Q: What chemical problem does the Mut7-C RNAse domain-containing protein from Thermogymnomonas acidicola pose for a binder?

A: The site mixes charged side chains, which need polar partners, with aromatic and aliphatic patches, which favor nonpolar cover. A small helical binder has to accommodate both. Every structure and binding effect here is computed, not measured.

Q: The target sequence is: MARGFMADGMLGRLCRWMRLLGYDVTYAGSEKEDAEILRECESRGLFLLTRDRELSRRYRESMYLESDDWRRQLAQVMAAFPPERSAMFTRCPLCNSSLVAVGNGEVSSLVPDGVLERHDRFYRCTGCGKVYWEGSHFRNIKGEIDRLRGTDEDHRQ

The starting minibinder, our first reference, is: MSLEEYFEKQIKQAIKNAESDKKEEVAEAIEDFIEWYVEDLPEEKRKKLIKKSIKIAEEMLEKMNQ

Co-folded model of the target and the binder:
């Protein structure tokens, strides 16, 4: 079974990047109290990601993230919970719902002019309805994530 | 629709389902969203789009808190 995560309010950027890799991440937001975060983690069986050392000590299934750099944070998560090769771009970075492949006809009125002429693969979020496509920027993001995997492997030596 | 119309629509929808009502966190999410999906825009246009989009979101958050 895939592990679900909770990211606390200091980890919004990490949360969105993890979702891009296919991780199921609930974002607590900075408004949630620690006690509510812990209750939700316990009731849903979520693994807590936090920069608060004391919060991490209160919940066994958690990871304290020492770095404030999202790249270092992501490398730490990936080392402990390797992402599935095929899971990238299967989960909405903005709302955490699944993405499904959709045809050009379904999105023709939902995307900017010219997008249908340059792209032939589209995905739609089942939660928020946003339409996504794999542009050059997504390809660059994939390359950056692959470099983070290499950095983590260097650390093991 | 134009690229600007597209992003304005997307931001309005995102605010309705926002995981945070804090302006700083919403702005960070909008910046990430635009950086990930915007294709082949000159840097100046991209920065302008991000700034405009953040301003729209901040105004909507203020209205929702009234």
């Amino acid at each position: 079974m895939a592990r679900g995560f909770m990211a606390d309010g200091m980890l919004g950027r990490l949360c969105r990047w993890m979702r891009l890799l296919g991780y199921d991440v609930t974002y607590a937001g900075s408004e949630k109290e620690d006690a509510e975060i812990l209750r939700e983690c316990e009731s849903r069986g979520l693994f807590l990601l936090t920069r608060d050392r004391e919060l991490s000590r209160r919940y066994r299934e958690s990871m304290y993230l020492e770095s404030d750099d999202w790249r270092r944070q992501l490398a730490q998560v990936m080392a402990a919970f390797p992402p599935e090769r095929s899971a990238m771009f299967t989960r909405c970075p903005l709302c955490n719902s699944s993405l499904v492949a959709v045809g050009n006809g379904e999105v023709s009125s939902l995307v900017p002019d010219g997008v249908l002429e340059r792209h032939d693969r589209f995905y739609r979020c089942t939660g928020c309805g946003k339409v996504y496509w794999e542009g050059s920027h997504f390809r660059n993001i994939k390359g950056e994530i692959d470099r983070l995997r290499g950095t983590d492997e260097d650390h093991r030596q | 629709m134009s690229l600007e119309e597209y992003f304005e629509k997307q931001i309005k929808q995102a605010i309705k389902n926002a995981e945070s009502d804090k302006k700083e966190e919403v702005a960070e999410a909008i910046e990430d969203f635009i950086e990930w999906y915007v294709e082949d825009l000159p840097e100046e246009k991209r920065k302008k789009l991000i700034k405009k989009s953040i301003k729209i979101a901040e105004e909507m958050l203020e209205k929702m808190n009234q």

Would a binder variant with S20R and V38Y be a stronger or a weaker candidate?

A: Weaker, the predictions suggest. Binder Ser20 only grazes target Glu31, and binder Val38 only grazes target His137. With both enlarged, the binder has no reliable placement, which such marginal contacts do not explain.

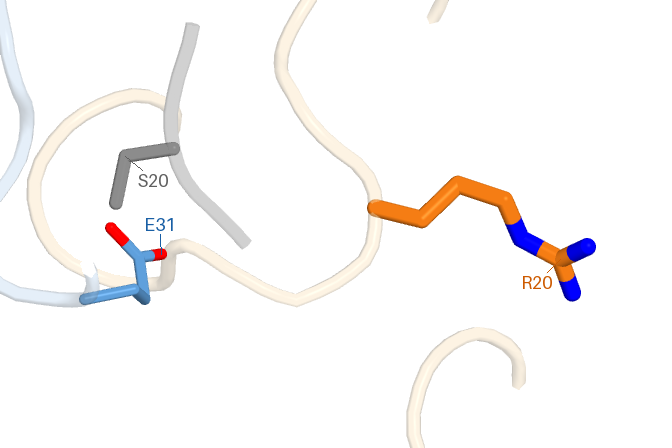
S20R near target Glu31, overlaid on the reference pose, with the old side chain gray, the new one orange and target residues blue. Only one of the repeated predictions is pictured each time, with dashes for its possible hydrogen bonds; the text goes by what most predictions agree on, which may be fewer bonds.

Q: Summarise the binding consequence of Q10K with N17G.

A: Greatly reduced predicted binding. Binder Gln10 lies against target Lys130, while binder Asn17 just brushes target Cys128. The variant's pose is uncertain, but lysine could repel Lys130, and glycine could loosen the first helix.

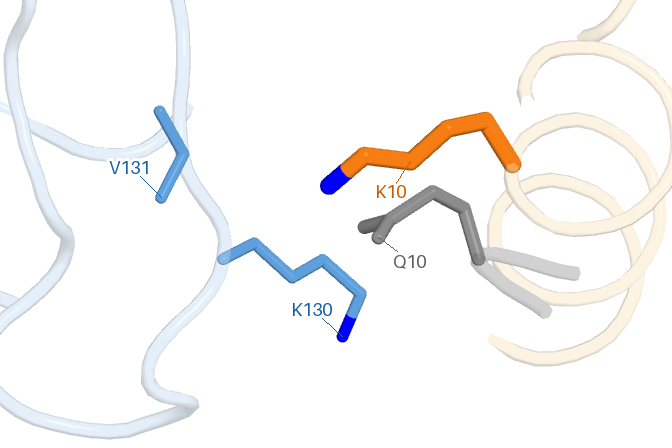
Q10K with target Lys130 and Val131.

Q: Is M1R with Y6W neutral for binding?

A: No, it is predicted to be detrimental. Binder Met1 touches target Leu110 and Val111 and hydrogen-bonds to Asp113. Binder Tyr6 meets target Leu110, Val111, Pro112 and Trp133, and bonds to the Val131 backbone. No dependable pose remains; added charge or a larger ring may suit this nonpolar patch poorly.

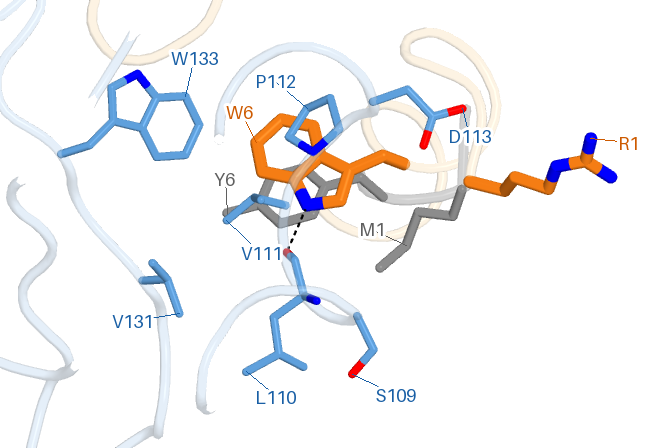
M1R and Y6W with target Leu110, Val111, Pro112, Asp113 and Trp133.

Q: Does W36G with N65L make a stronger or a weaker candidate?

A: Weaker, by prediction. Binder Trp36 nestles among target Arg16, Trp17, Leu20, Pro93 and Ile141, whereas binder Asn65 makes no lasting contact. The new arrangement is unclear, but glycine would leave that largely hydrophobic surface uncovered.

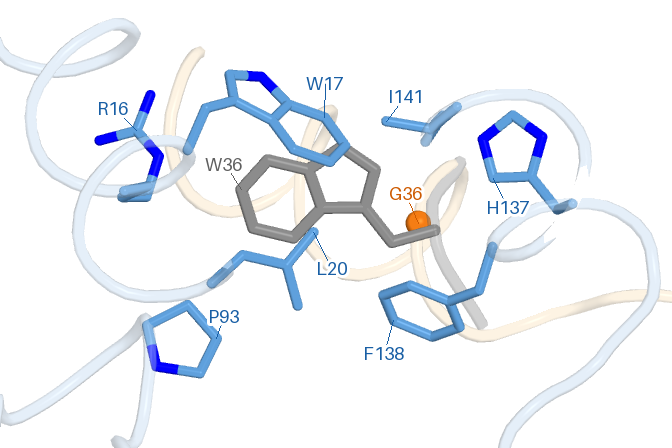
W36G with target Arg16, Trp17, Leu20, Pro93 and Ile141.

Q: What is the binding consequence of E19D with E39F?

A: Reduced binding is expected. Binder Glu19 forms a salt bridge with target Arg19 and touches Tyr27. Binder Glu39 hydrogen-bonds to target His119 and Trp133. The variant cannot be placed securely; aspartate may fall short, or phenylalanine may crowd its neighbors.

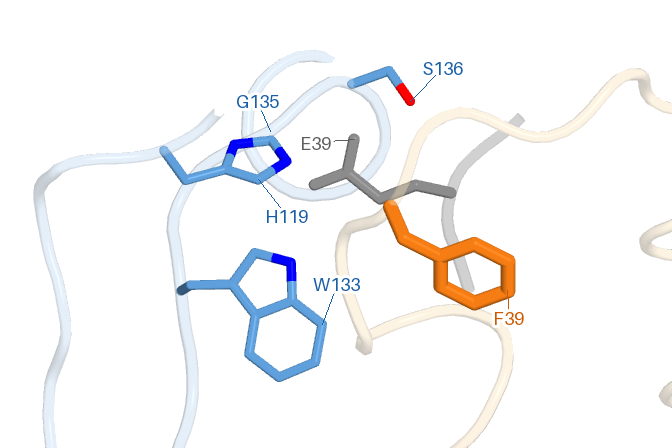
E39F with target His119, Trp133, Gly135 and Ser136.

Q: Is E19F with E25I a neutral change?

A: No, it is modelled as harmful. Binder Glu25 hydrogen-bonds to target Tyr27 and Ser30. Nonpolar side chains can supply neither those bonds nor the salt bridge of binder Glu19, which may be why no clear pose emerges.

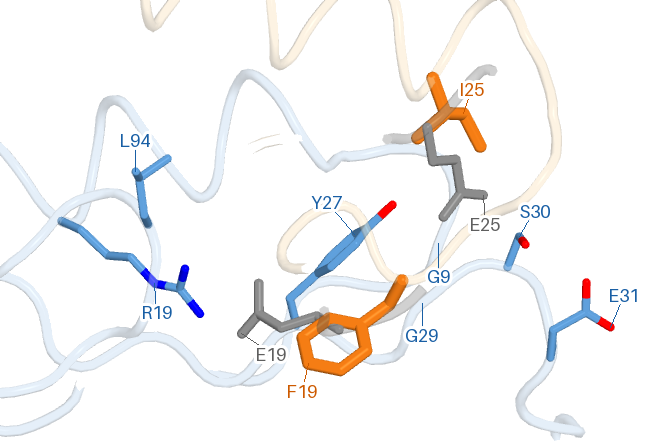
E19F and E25I with target Arg19, Tyr27, Ser30 and Glu31.

Q: Would A29E with E31K be stronger or weaker?

A: Weaker, according to the model. Binder Ala29 rests against target Arg16, and binder Glu31 pairs with target Arg13. The resulting geometry is unresolved, though the charge reversal plausibly turns attraction to Arg13 into repulsion.

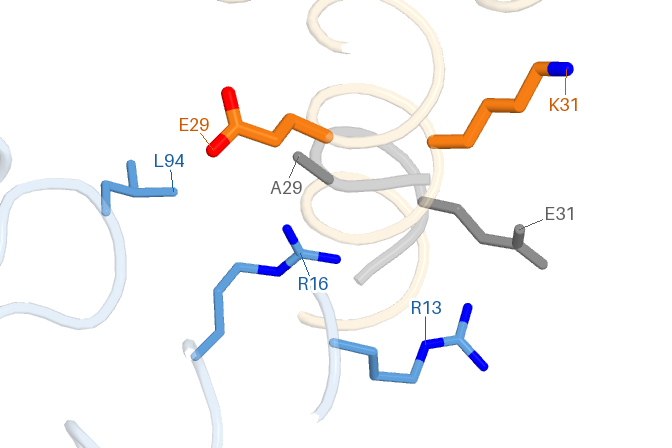
A29E and E31K with target Arg13, Arg16 and Leu94.

Q: Summarise the effect of L3P with S20N.

A: Lower predicted binding, without a trustworthy pose. Binder Leu3 covers target Pro112, while binder Ser20 is peripheral. Proline could shrink that contact or alter the start of the first helix.

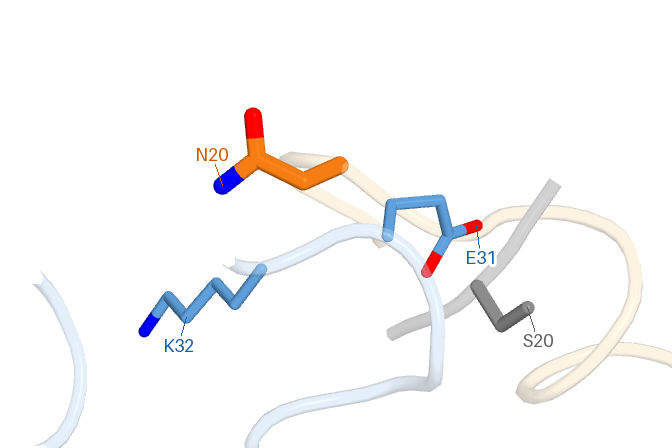
S20N near target Glu31 and Lys32, overlaid on the reference pose.

Q: Is F33A with E39L neutral?

A: No, the prediction is unfavorable. Binder Phe33 lies against target Leu94 and Lys130, and alanine probably cannot reach as far. Leucine also lacks the hydrogen-bonding group of binder Glu39. How the variant sits is uncertain.

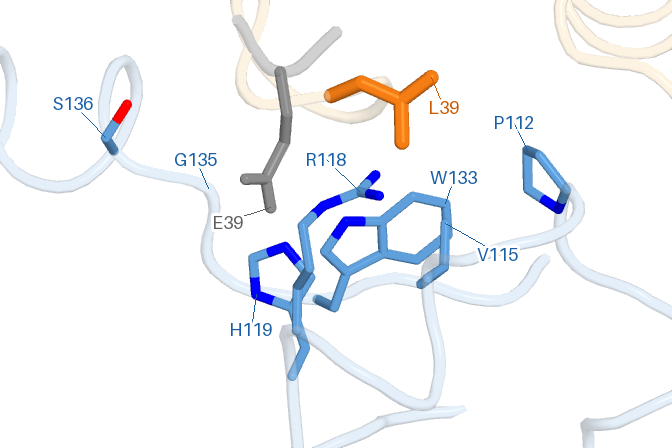
E39L with target His119, Trp133, Gly135 and Ser136.

Q: Is M1R with S20R a stronger or a weaker prospect?

A: Weaker, as computed, and its placement is doubtful. Arginine puts charge where binder Met1 meets target Leu110 and Val111, while binder Ser20 has little contact to lose. Neither mutation appears alone, so the cause stays open.

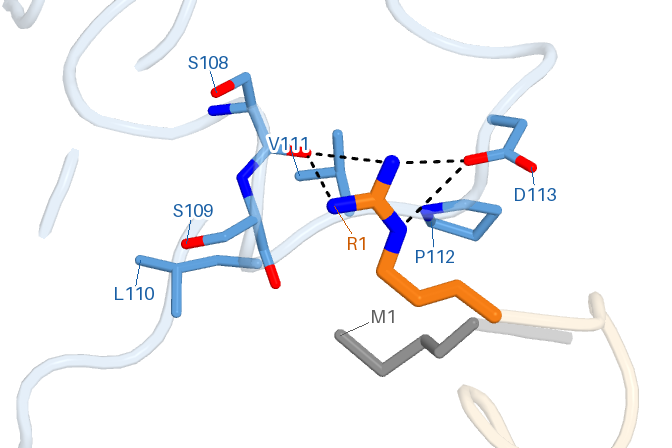
M1R with target Leu110, Val111, Pro112 and Asp113.

Q: What does Y6E with W36Y do to binding?

A: It reduces predicted binding sharply. Glutamate replaces the binder ring lying against target Pro112 and Trp133, and tyrosine brings a hydroxyl toward target Trp17 and Leu20. No convincing pose results, perhaps because both hydrophobic patches receive more polar partners.

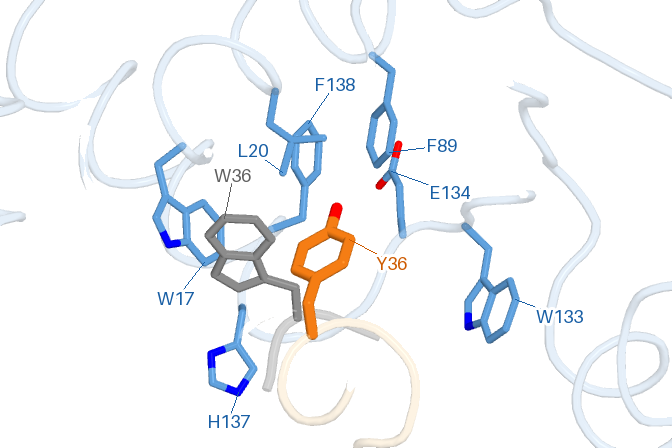
W36Y with target Trp17, Leu20, His137 and Phe138.

Q: Is W36R with E39R neutral?

A: No, it is expected to be highly detrimental. Binder Trp36 gives up its hydrophobic contacts for a charged group, and binder Glu39 reverses sign. The pose is undetermined, but extra positive charge near target Arg16 and Trp17 is a plausible liability.

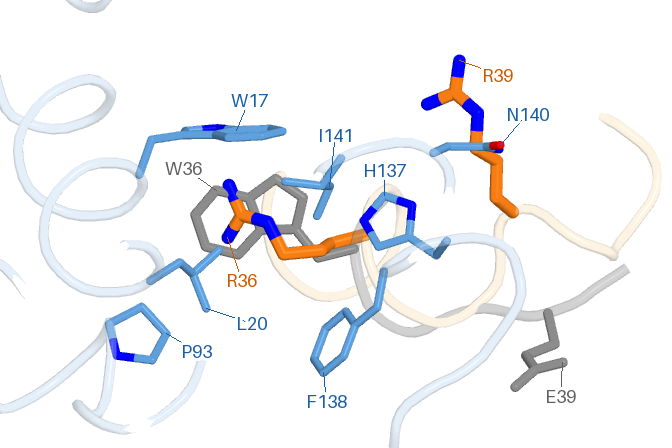
W36R and E39R with target Trp17, Leu20, Pro93, His137 and Phe138.

Q: Would Q13L with F33M be stronger or weaker?

A: Stronger, the predictions indicate, and this becomes the reference. Binder Gln13 only skims target Cys128 and Lys130, whereas Leu13 settles against Lys130, probably along its hydrocarbon stem. Binder Met33 keeps contact with Lys130, and binder Asn17 now reaches target Leu94, which position 33 leaves. Binder Met1 loses target Val111, and binder Tyr6 its bond to target Val131. Better nonpolar fit may outweigh those losses, though neither mutation can be credited separately.

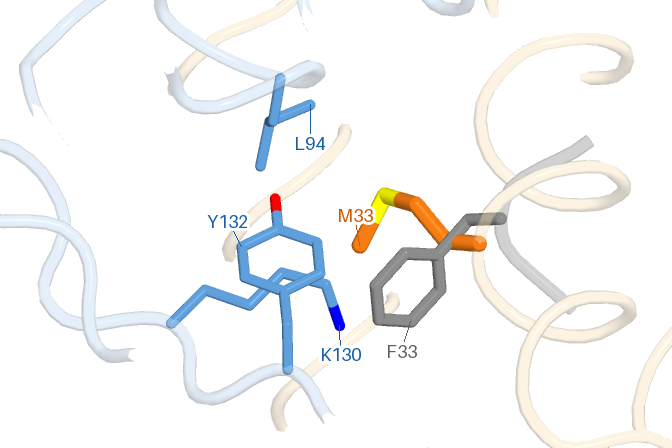
F33M with target Leu94, Lys130 and Tyr132.

Q: Summarise the binding consequence of adding W36M and Y37A.

A: Enhanced predicted binding, so both carry forward. In the reference, binder Trp36 contacts target Trp17, Pro93, Tyr132 and Phe138; methionine keeps Trp17 and Pro93. Binder Tyr37 touches target Pro112, Val115 and Trp133, while alanine has no persistent partner. Meanwhile binder Leu13 gains target Leu94, and binder Glu25 bonds to the target Ser30 backbone. Removing bulk may let the binder settle better, with methionine, unlike glycine, tyrosine or arginine, offering flexible nonpolar cover.

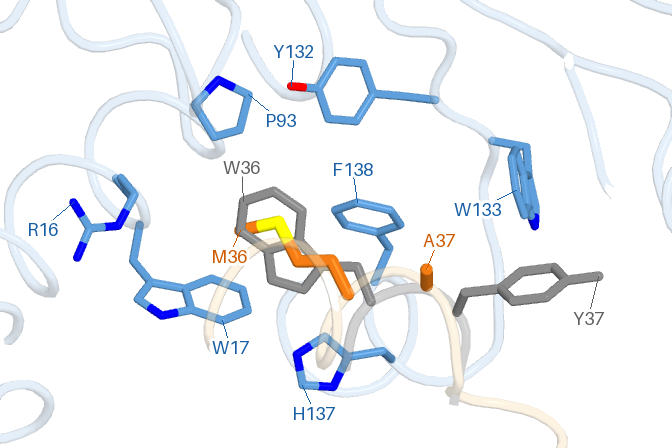
W36M and Y37A with target Trp17, Pro93, Tyr132, Trp133 and Phe138.

Q: Is A14E with M33R neutral?

A: No, predicted binding falls steeply. Binder Ala14 scarcely reaches target Leu94; glutamate contacts it and forms a salt bridge with Lys130. But binder Met33, which in this reference touches both, becomes an arginine close to that positive lysine. Binder Leu13 loses Leu94, and binder Glu31 loses its bridge to target Arg13. One new salt bridge apparently cannot pay for charging this patch.

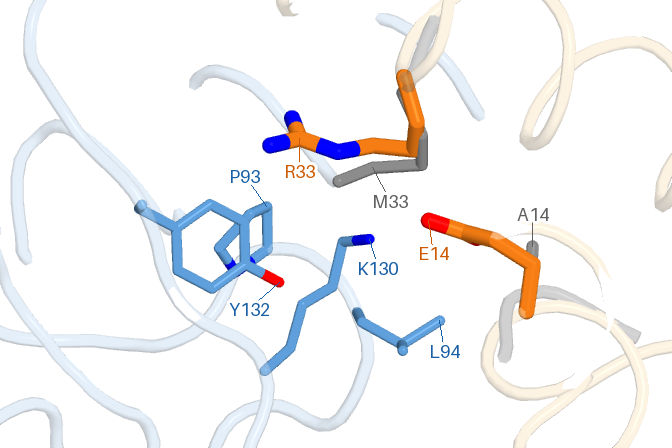
A14E and M33R with target Pro93, Leu94, Lys130 and Tyr132.

Q: Would A29I with E39G be stronger or weaker?

A: Stronger, by prediction, making it the new reference. Binder position 29 still meets target Arg16, now with more hydrocarbon. Binder Glu39 has a hydrogen bond to target Trp133 and contacts from Gly135 to His137; glycine merely brushes His137. Hydrogen bonds appear from binder Tyr6 to target Lys130 and from binder Asp32 to target Trp17, although binder Glu19 loses its bridge to target Arg19. Glycine may give room that phenylalanine, leucine and arginine deny, but isoleucine could equally explain the gain.

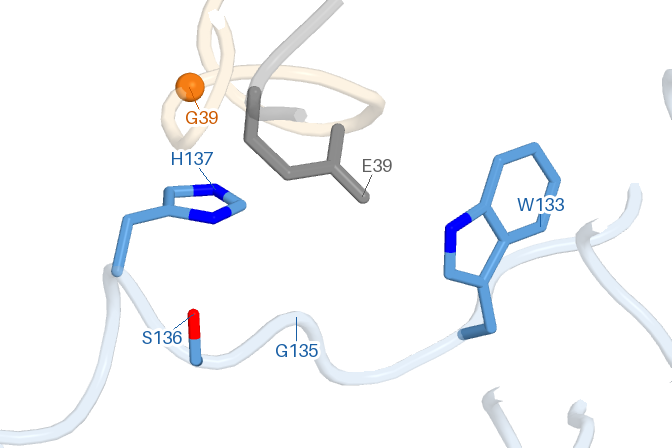
E39G with target Trp133, Gly135, Ser136 and His137.

Q: What is the consequence of E19I with E28A?

A: Much weaker predicted binding. Binder position 19 shifts from target Tyr27 to Leu94. Binder Glu28 touches target Arg13 and forms a salt bridge with Arg16, which alanine hardly reaches. Binder Asn17 also loses target Leu94, and binder Asp32 its packing against target Trp17. New contacts with target Ser136 and His137 seem insufficient to offset these losses.

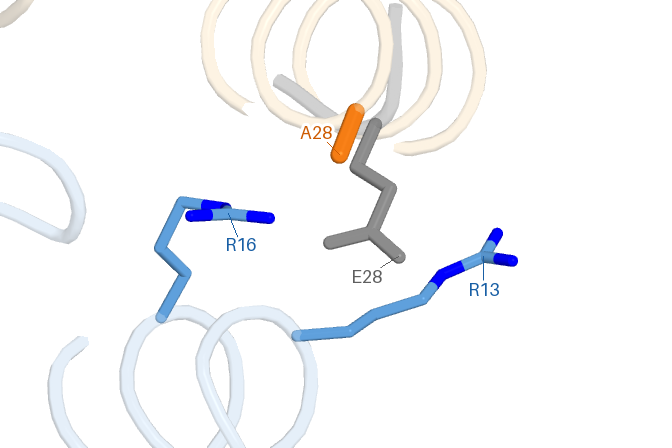
E28A with target Arg13 and Arg16.

Q: Is E31I with E35L neutral?

A: No, it is modelled as very damaging. Binder Glu31 pairs with target Arg13, while binder Glu35 lies against target Trp17 and makes a backbone hydrogen bond with His137. The variant lacks a credible pose, possibly because it removes negative charge facing the target's arginines.

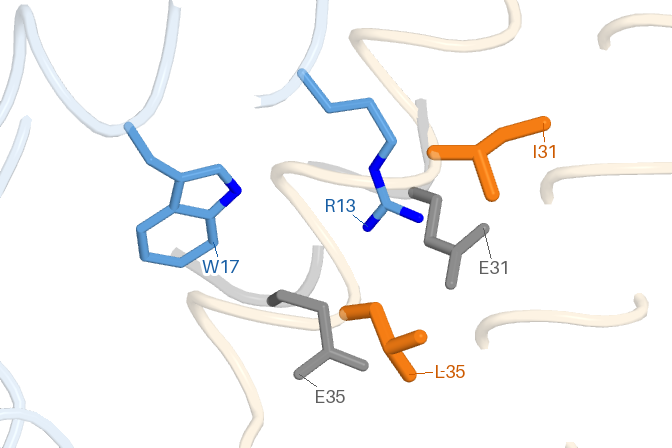
E31I and E35L with target Arg13 and Trp17, overlaid on the reference pose.

Q: Which design is best overall?

A: The one carrying Q13L, F33M, W36M, Y37A, A29I and E39G. It is predicted to bind far better than the start, with a confidently modelled interface.

Its sequence is: MSLEEYFEKQIKLAIKNAESDKKEEVAEIIEDMIEMAVGDLPEEKRKKLIKKSIKIAEEMLEKMNQ

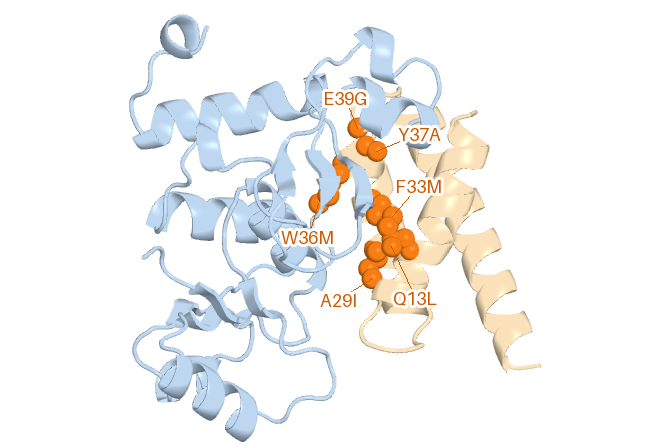
The final complex, with the target pale blue, the binder pale orange and side chains that differ from the start as orange spheres.

Q: What does this target want from a binder?

A: The predictions favor acidic binder residues at 28, 31 and 32, facing target Arg13 and Arg16, with isoleucine at 29 against Arg16. They favor flexible nonpolar side chains nearby: binder Leu13 and Met33 at target Leu94, and binder Met36 against target Trp17, Leu20 and Pro93. Binder Met1, Leu3 and Tyr6 cover target Leu110 to Pro112, with Tyr6 also reaching Trp133 and, like binder Gln10, hydrogen-bonding to target Lys130. Small residues at binder 37 and 39 accompany backbone hydrogen bonds from this stretch to target Trp133 and His137.

The predictions disfavor stripping the acidic cluster, placing positive charge beside target Lys130, charging binder positions 6 or 36, and adding bulk at 39. Because the mutations come in pairs, each single-position preference remains an inference.